Student: The target is an ArsI/CadI family heavy metal resistance metalloenzyme from Alphaproteobacteria.

Its sequence is: MKKMHIHINVDDLDASIKYYTALFGAEPTRRESDYAKWLLDDPAANVAISNHRRKAGVDHVGISLNSREELDVVANRLQGAEAPLTPQEDATCCYAKSNKYWSHDPQGAVWELFHTFGDSDTYGESGENPEHAASSNNACCSPAS

The starting minibinder is: MTFVERLLDLFENERAAAFRALYAIAAELKNKKVIEQIGLVFRAEFQRRRGGGDLSAVRAHLERLDELIAQQ

Tutor: Every structure and binding effect we discuss is computed rather than measured.

Student: What does F19Y do? In the binder's helix 2, F19 rests against the target's H104, Q107 and G108.

Tutor: It is predicted to boost binding, so this candidate becomes the working design. Y19 keeps the same partners, while binder F46 gains contact with target H104 and binder R50 loses its packing against target D59. Tyrosine preserves the aromatic ring, and the benefit may come from a subtle resettling of the interface.

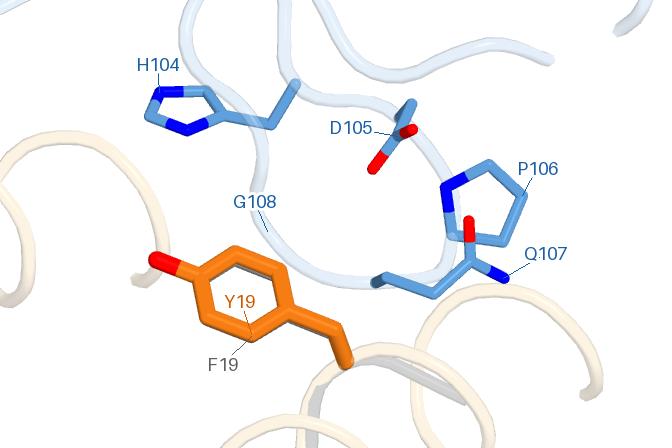
F19Y near target H104, Q107 and G108, with the old side chain gray, the new one orange and target residues blue. The close-ups each come from a single predicted structure, whose polar contacts are dashed; the description keeps to bonds found in a majority of the models.

Student: In a binder loop, K30 forms a salt bridge with target E82. What about K30A?

Tutor: That is predicted to diminish binding sharply. The candidate cannot be placed reliably on the target, so its contacts are unknown. Alanine presumably lacks both the reach and the charge to engage E82.

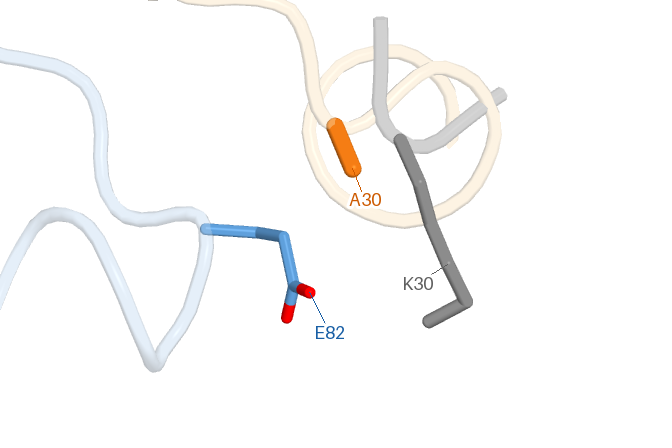
K30A beside target E82.

Student: L40, in the binder's helix 3, only grazes target T86. How does L40E fare?

Tutor: Predicted binding diminishes greatly, and no dependable complex emerges. So faint a contact doesn't explain the loss, though an added negative charge may be unwelcome on a target surface with several acidic residues.

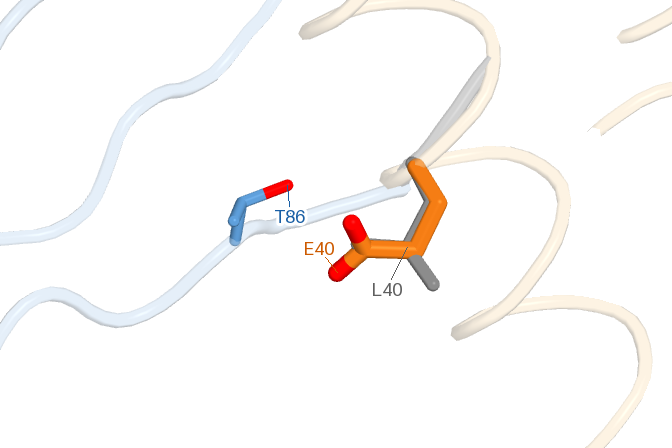
L40E near target T86, overlaid on the earlier design's pose.

Student: And R43F? Binder R43, also in helix 3, lies against target T86 and W102.

Tutor: This replacement is predicted to diminish binding severely, leaving the binder's position uncertain. An aromatic ring might seem a natural neighbor for tryptophan, but rigid phenylalanine may not fit where flexible arginine can bend.

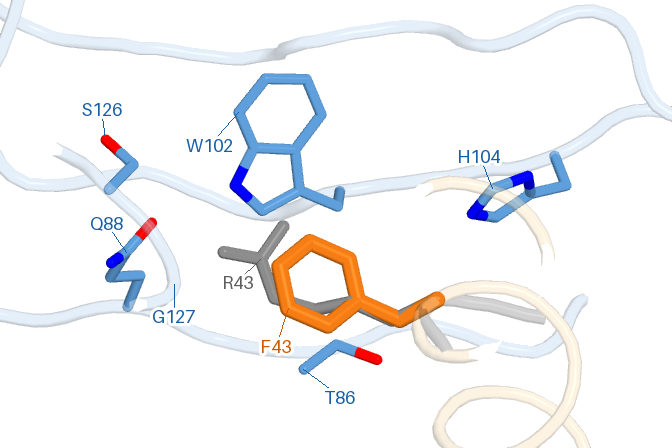
R43F near target T86 and W102, overlaid on the earlier design's pose.

Student: Suppose Y19L and K30Y come together. Binder Y19 touches target H104, Q107 and G108, while binder K30 pairs with target E82.

Tutor: Together they are predicted to diminish binding heavily, with no trustworthy arrangement to inspect. Leucine gives up a flat ring and tyrosine gives up a positive charge. Either could matter, and this candidate cannot separate them.

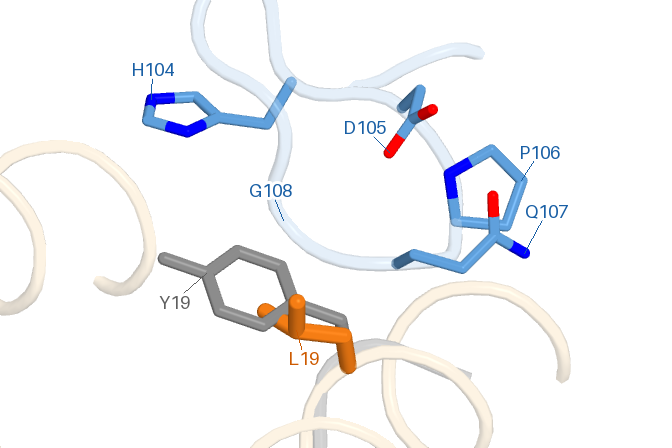
Y19L near target H104, Q107 and G108, overlaid on the earlier design's pose.

Student: What happens with A27H? In the binder's helix 2, A27 just brushes target E82.

Tutor: Binding is predicted to diminish steeply, and the docking is unresolved. Histidine might crowd the spot where binder K30 meets E82. A light contact need not mean there is room to spare.

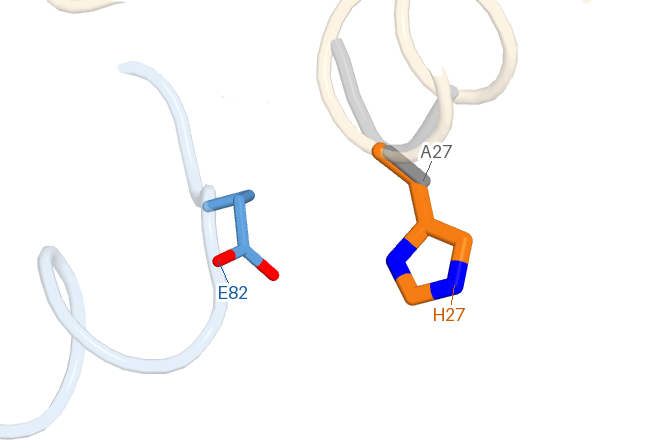
A27H beside target E82, overlaid on the earlier design's pose.

Student: What about R43A, which shortens the binder side chain lying against target T86 and W102?

Tutor: It is predicted to boost binding and joins F19Y in the working design. A43 contacts target P130 and E131. Binder L40 now reaches target A134, binder F46 meets target P130, and binder R50 hydrogen-bonds to the backbone of target E128. A small side chain probably lets this stretch of the target approach more closely than either arginine or phenylalanine allows.

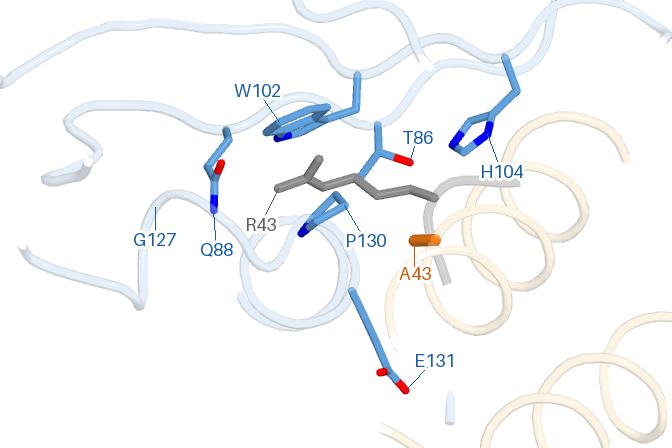
R43A with target T86, W102, P130 and E131.

Student: A16, in the binder's helix 2, lightly touches target P106 and Q107. What does A16E do?

Tutor: The candidate is predicted to diminish binding markedly and has no reliable placement. Glutamate may be too long, or too costly to strip of water, so close to that target loop.

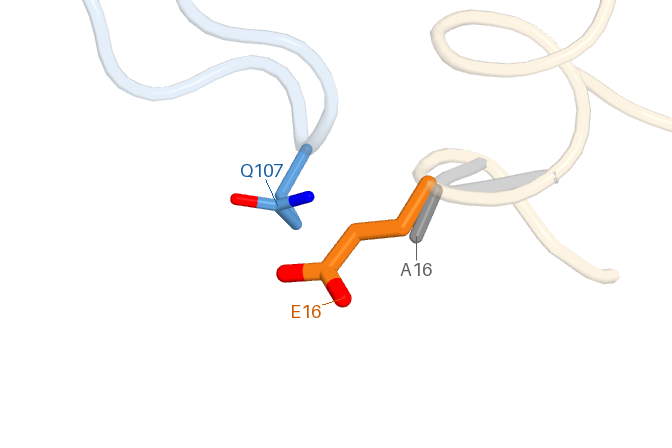
A16E beside target Q107, overlaid on the earlier design's pose.

Student: How about F46L? From the binder's helix 3, F46 contacts target D59, W102, H104, V110 and P130.

Tutor: Modelled binding diminishes drastically, with no convincing complex. Leucine is still hydrophobic, but it probably cannot cover the target's strands and reach P130 as the broad ring does.

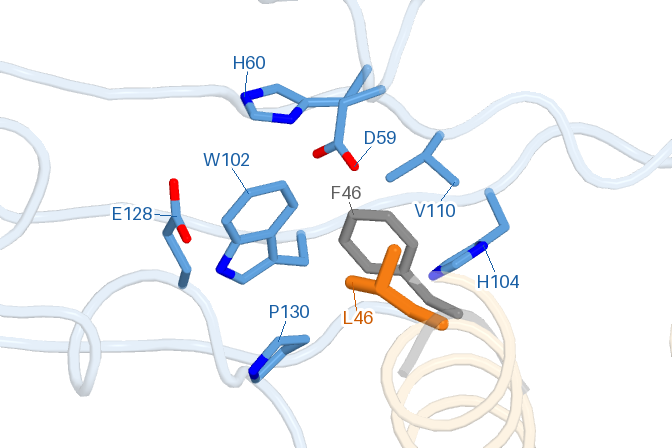
F46L among target D59, W102, H104, V110 and P130, overlaid on the earlier design's pose.

Student: Binder R50, in helix 3, forms salt bridges with target D59 and E128, bonds to E128's backbone, and lies against the target's like-charged R54. What follows from R50H?

Tutor: It is predicted to diminish binding strongly, and its contacts cannot be assigned. Histidine is shorter and mostly neutral, so any relief from repulsion by R54 seems outweighed by losing the acidic partners.

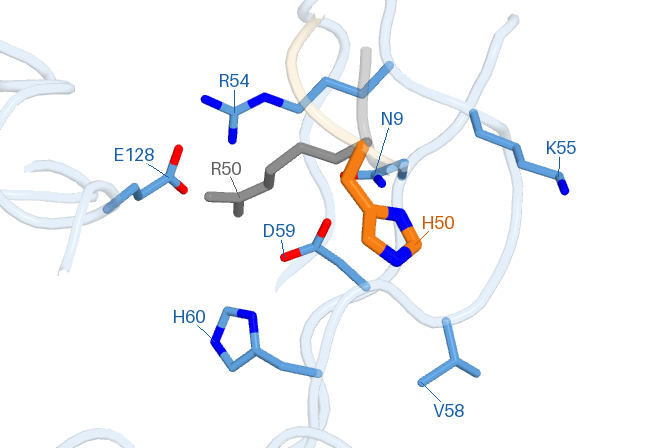
R50H near target R54, D59 and E128, overlaid on the earlier design's pose.

Student: And F42S? In the binder's helix 3, F42 sits against target P84 and H104.

Tutor: This is predicted to diminish binding greatly. S42 still touches H104 but loses P84. Binder I35 also loses P84, binder G39 loses its backbone hydrogen bond to target T86, and binder F46 parts from target W102. The ring apparently helps seat the whole helix, so its removal affects residues several positions away.

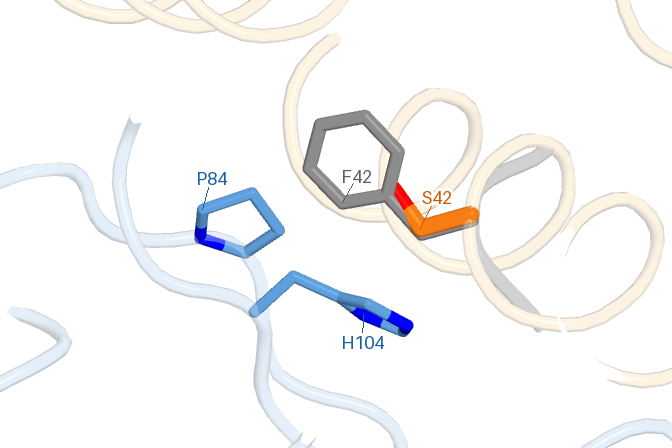
F42S with target P84 and H104.

Student: R49, in the binder's helix 3, has no consistent target contact. How does R49Q turn out?

Tutor: Binding is predicted to diminish sharply, without a settled bound structure. The contacts don't explain this. Longer-range charge effects or the binder's own stability are possibilities.

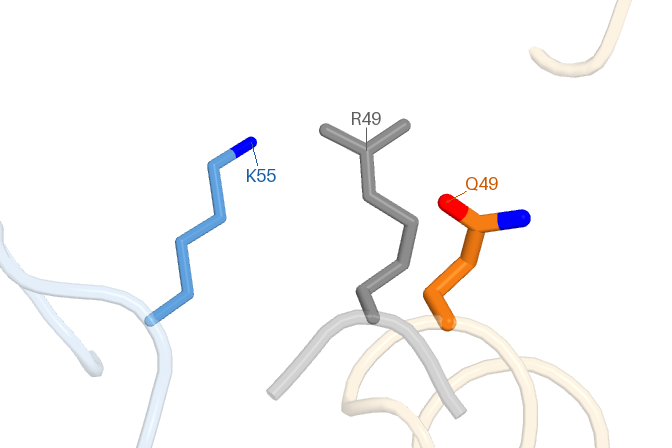
R49Q near target K55.

Student: What about A44R? On the same binder helix, A44 rests against target E131.

Tutor: The replacement is predicted to diminish binding severely, and the complex becomes uncertain. Arginine could pair with glutamate in principle, but its bulk may obstruct the close approach of that target segment.

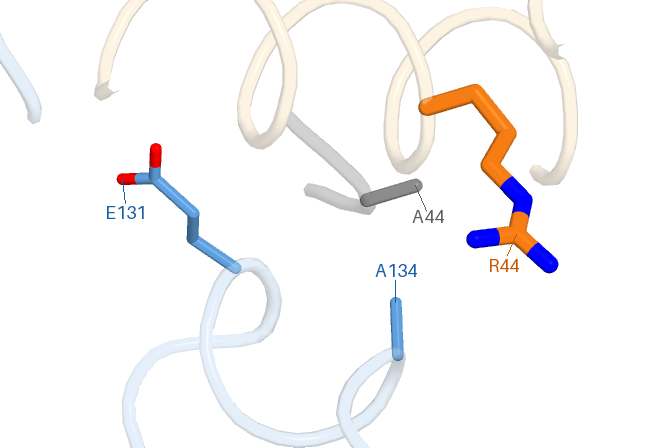
A44R with target E131 and A134.

Student: Consider Y23F with A26N, both in the binder's helix 2. Y23 contacts target A83, P84, H104, D105 and P106 and hydrogen-bonds to H104's backbone, while A26 skims target E82.

Tutor: The pair is predicted to diminish binding heavily, yielding no credible docking. Phenylalanine lacks the hydroxyl for that bond, and asparagine may crowd E82. Neither replacement appears alone, so the blame stays unassigned.

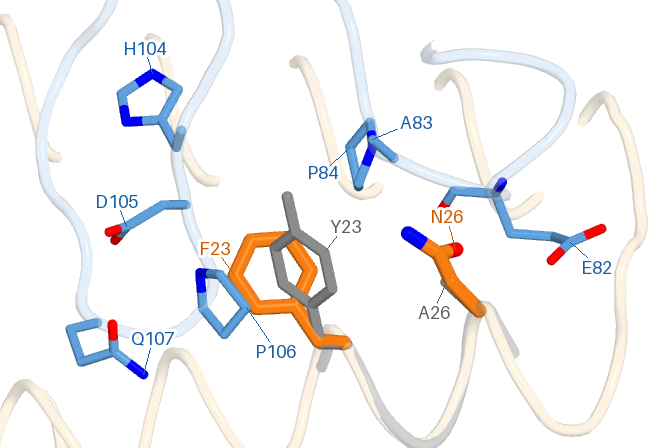
Y23F and A26N near target E82, P84 and H104, overlaid on the earlier design's pose.

Student: What does R50Y do, at the binder arginine that bridges target D59 and E128?

Tutor: Computed binding diminishes steeply, with no firm placement. Tyrosine offers length and a hydrogen-bond donor but no positive charge. Together with histidine's result, this suggests the site prefers a flexible, positive side chain.

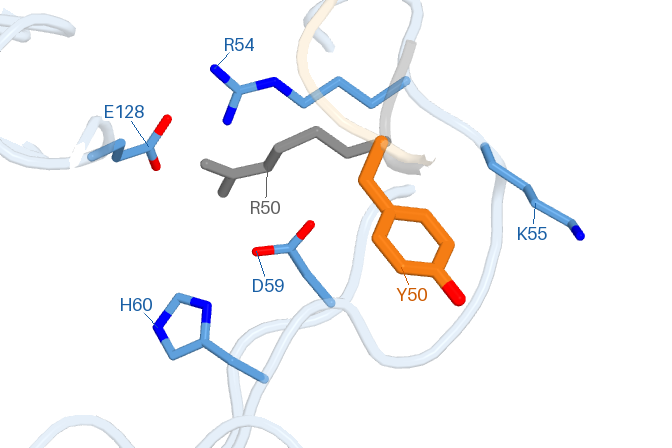
R50Y near target R54, D59 and E128, overlaid on the earlier design's pose.

Student: And Y19E with A44G? Binder Y19 meets target H104, Q107 and G108, and binder A44 meets target E131.

Tutor: This candidate is predicted to diminish binding drastically, and its interface is unresolved. Glutamate puts a charge in place of an aromatic surface, while glycine removes a methyl group and may loosen the helix. Either or both could be responsible.

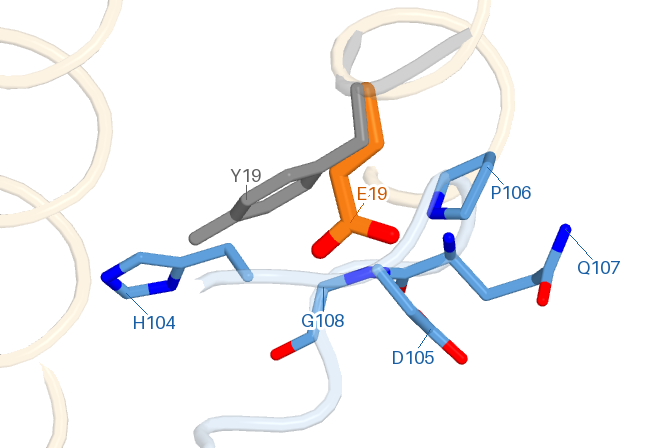
Y19E near target H104, Q107 and G108, overlaid on the earlier design's pose.

Student: How about A60K with H61K, in the binder's helix 4? A60 has no lasting target contact, and H61 only grazes target E131.

Tutor: They are predicted to boost binding, and both enter the working design. K60 has no regular partner either, and K61 still just brushes E131. Elsewhere, binder R50 gains a backbone-to-backbone hydrogen bond with target K55, while binder L40 loses target A134. Extra positive charge may suit the target's nearby glutamates, but direct contacts explain little, and neither lysine can be credited alone.

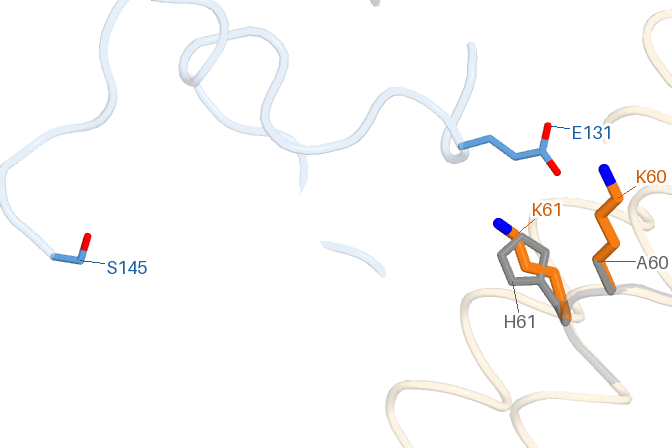
H61K and A60K with target E131 and S145.

Student: Which candidate ranks highest overall?

Tutor: The one carrying F19Y, R43A, A60K and H61K. Together these are predicted to boost binding greatly over the start, and the interface is modelled with confidence.

Its sequence is: MTFVERLLDLFENERAAAYRALYAIAAELKNKKVIEQIGLVFAAEFQRRRGGGDLSAVRKKLERLDELIAQQ

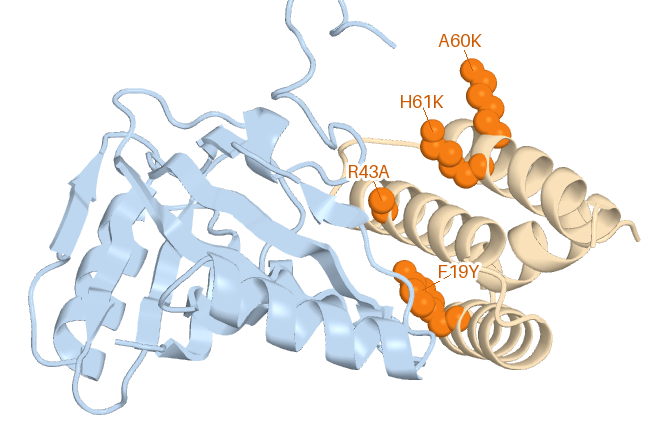
The final complex, with the target pale blue, the binder pale orange and side chains differing from the start as orange spheres.

Student: So what does this target want from a binder?

Tutor: The predictions favor an aromatic core around target H104, made of binder Y19, Y23, F42 and F46. The evidence is most direct for tyrosine at 19 and phenylalanine at 42 and 46. Binder I35 and I38 add hydrophobic cover over target P84. Hydrogen bonds link binder R15 and Y23 to the target's backbone at G108 and H104, and the backbone of binder G39 to target T86.

Around that core, they favor long, positive side chains: binder K30 beside target E82, although that salt bridge is absent from the final model, and binder R50 engaging target D59 and E128. They also favor keeping the binder's R49 and its lysine pair at 60 and 61, for less clear reasons.

Where the surfaces come close, alanine is preferred, especially at binder position 43 facing target P130. The predictions argue against bulky replacements at binder positions 27, 43 and 44, glutamate at 16 or 40, shrinking the core rings, and removing the positive charge at 30, 49 or 50.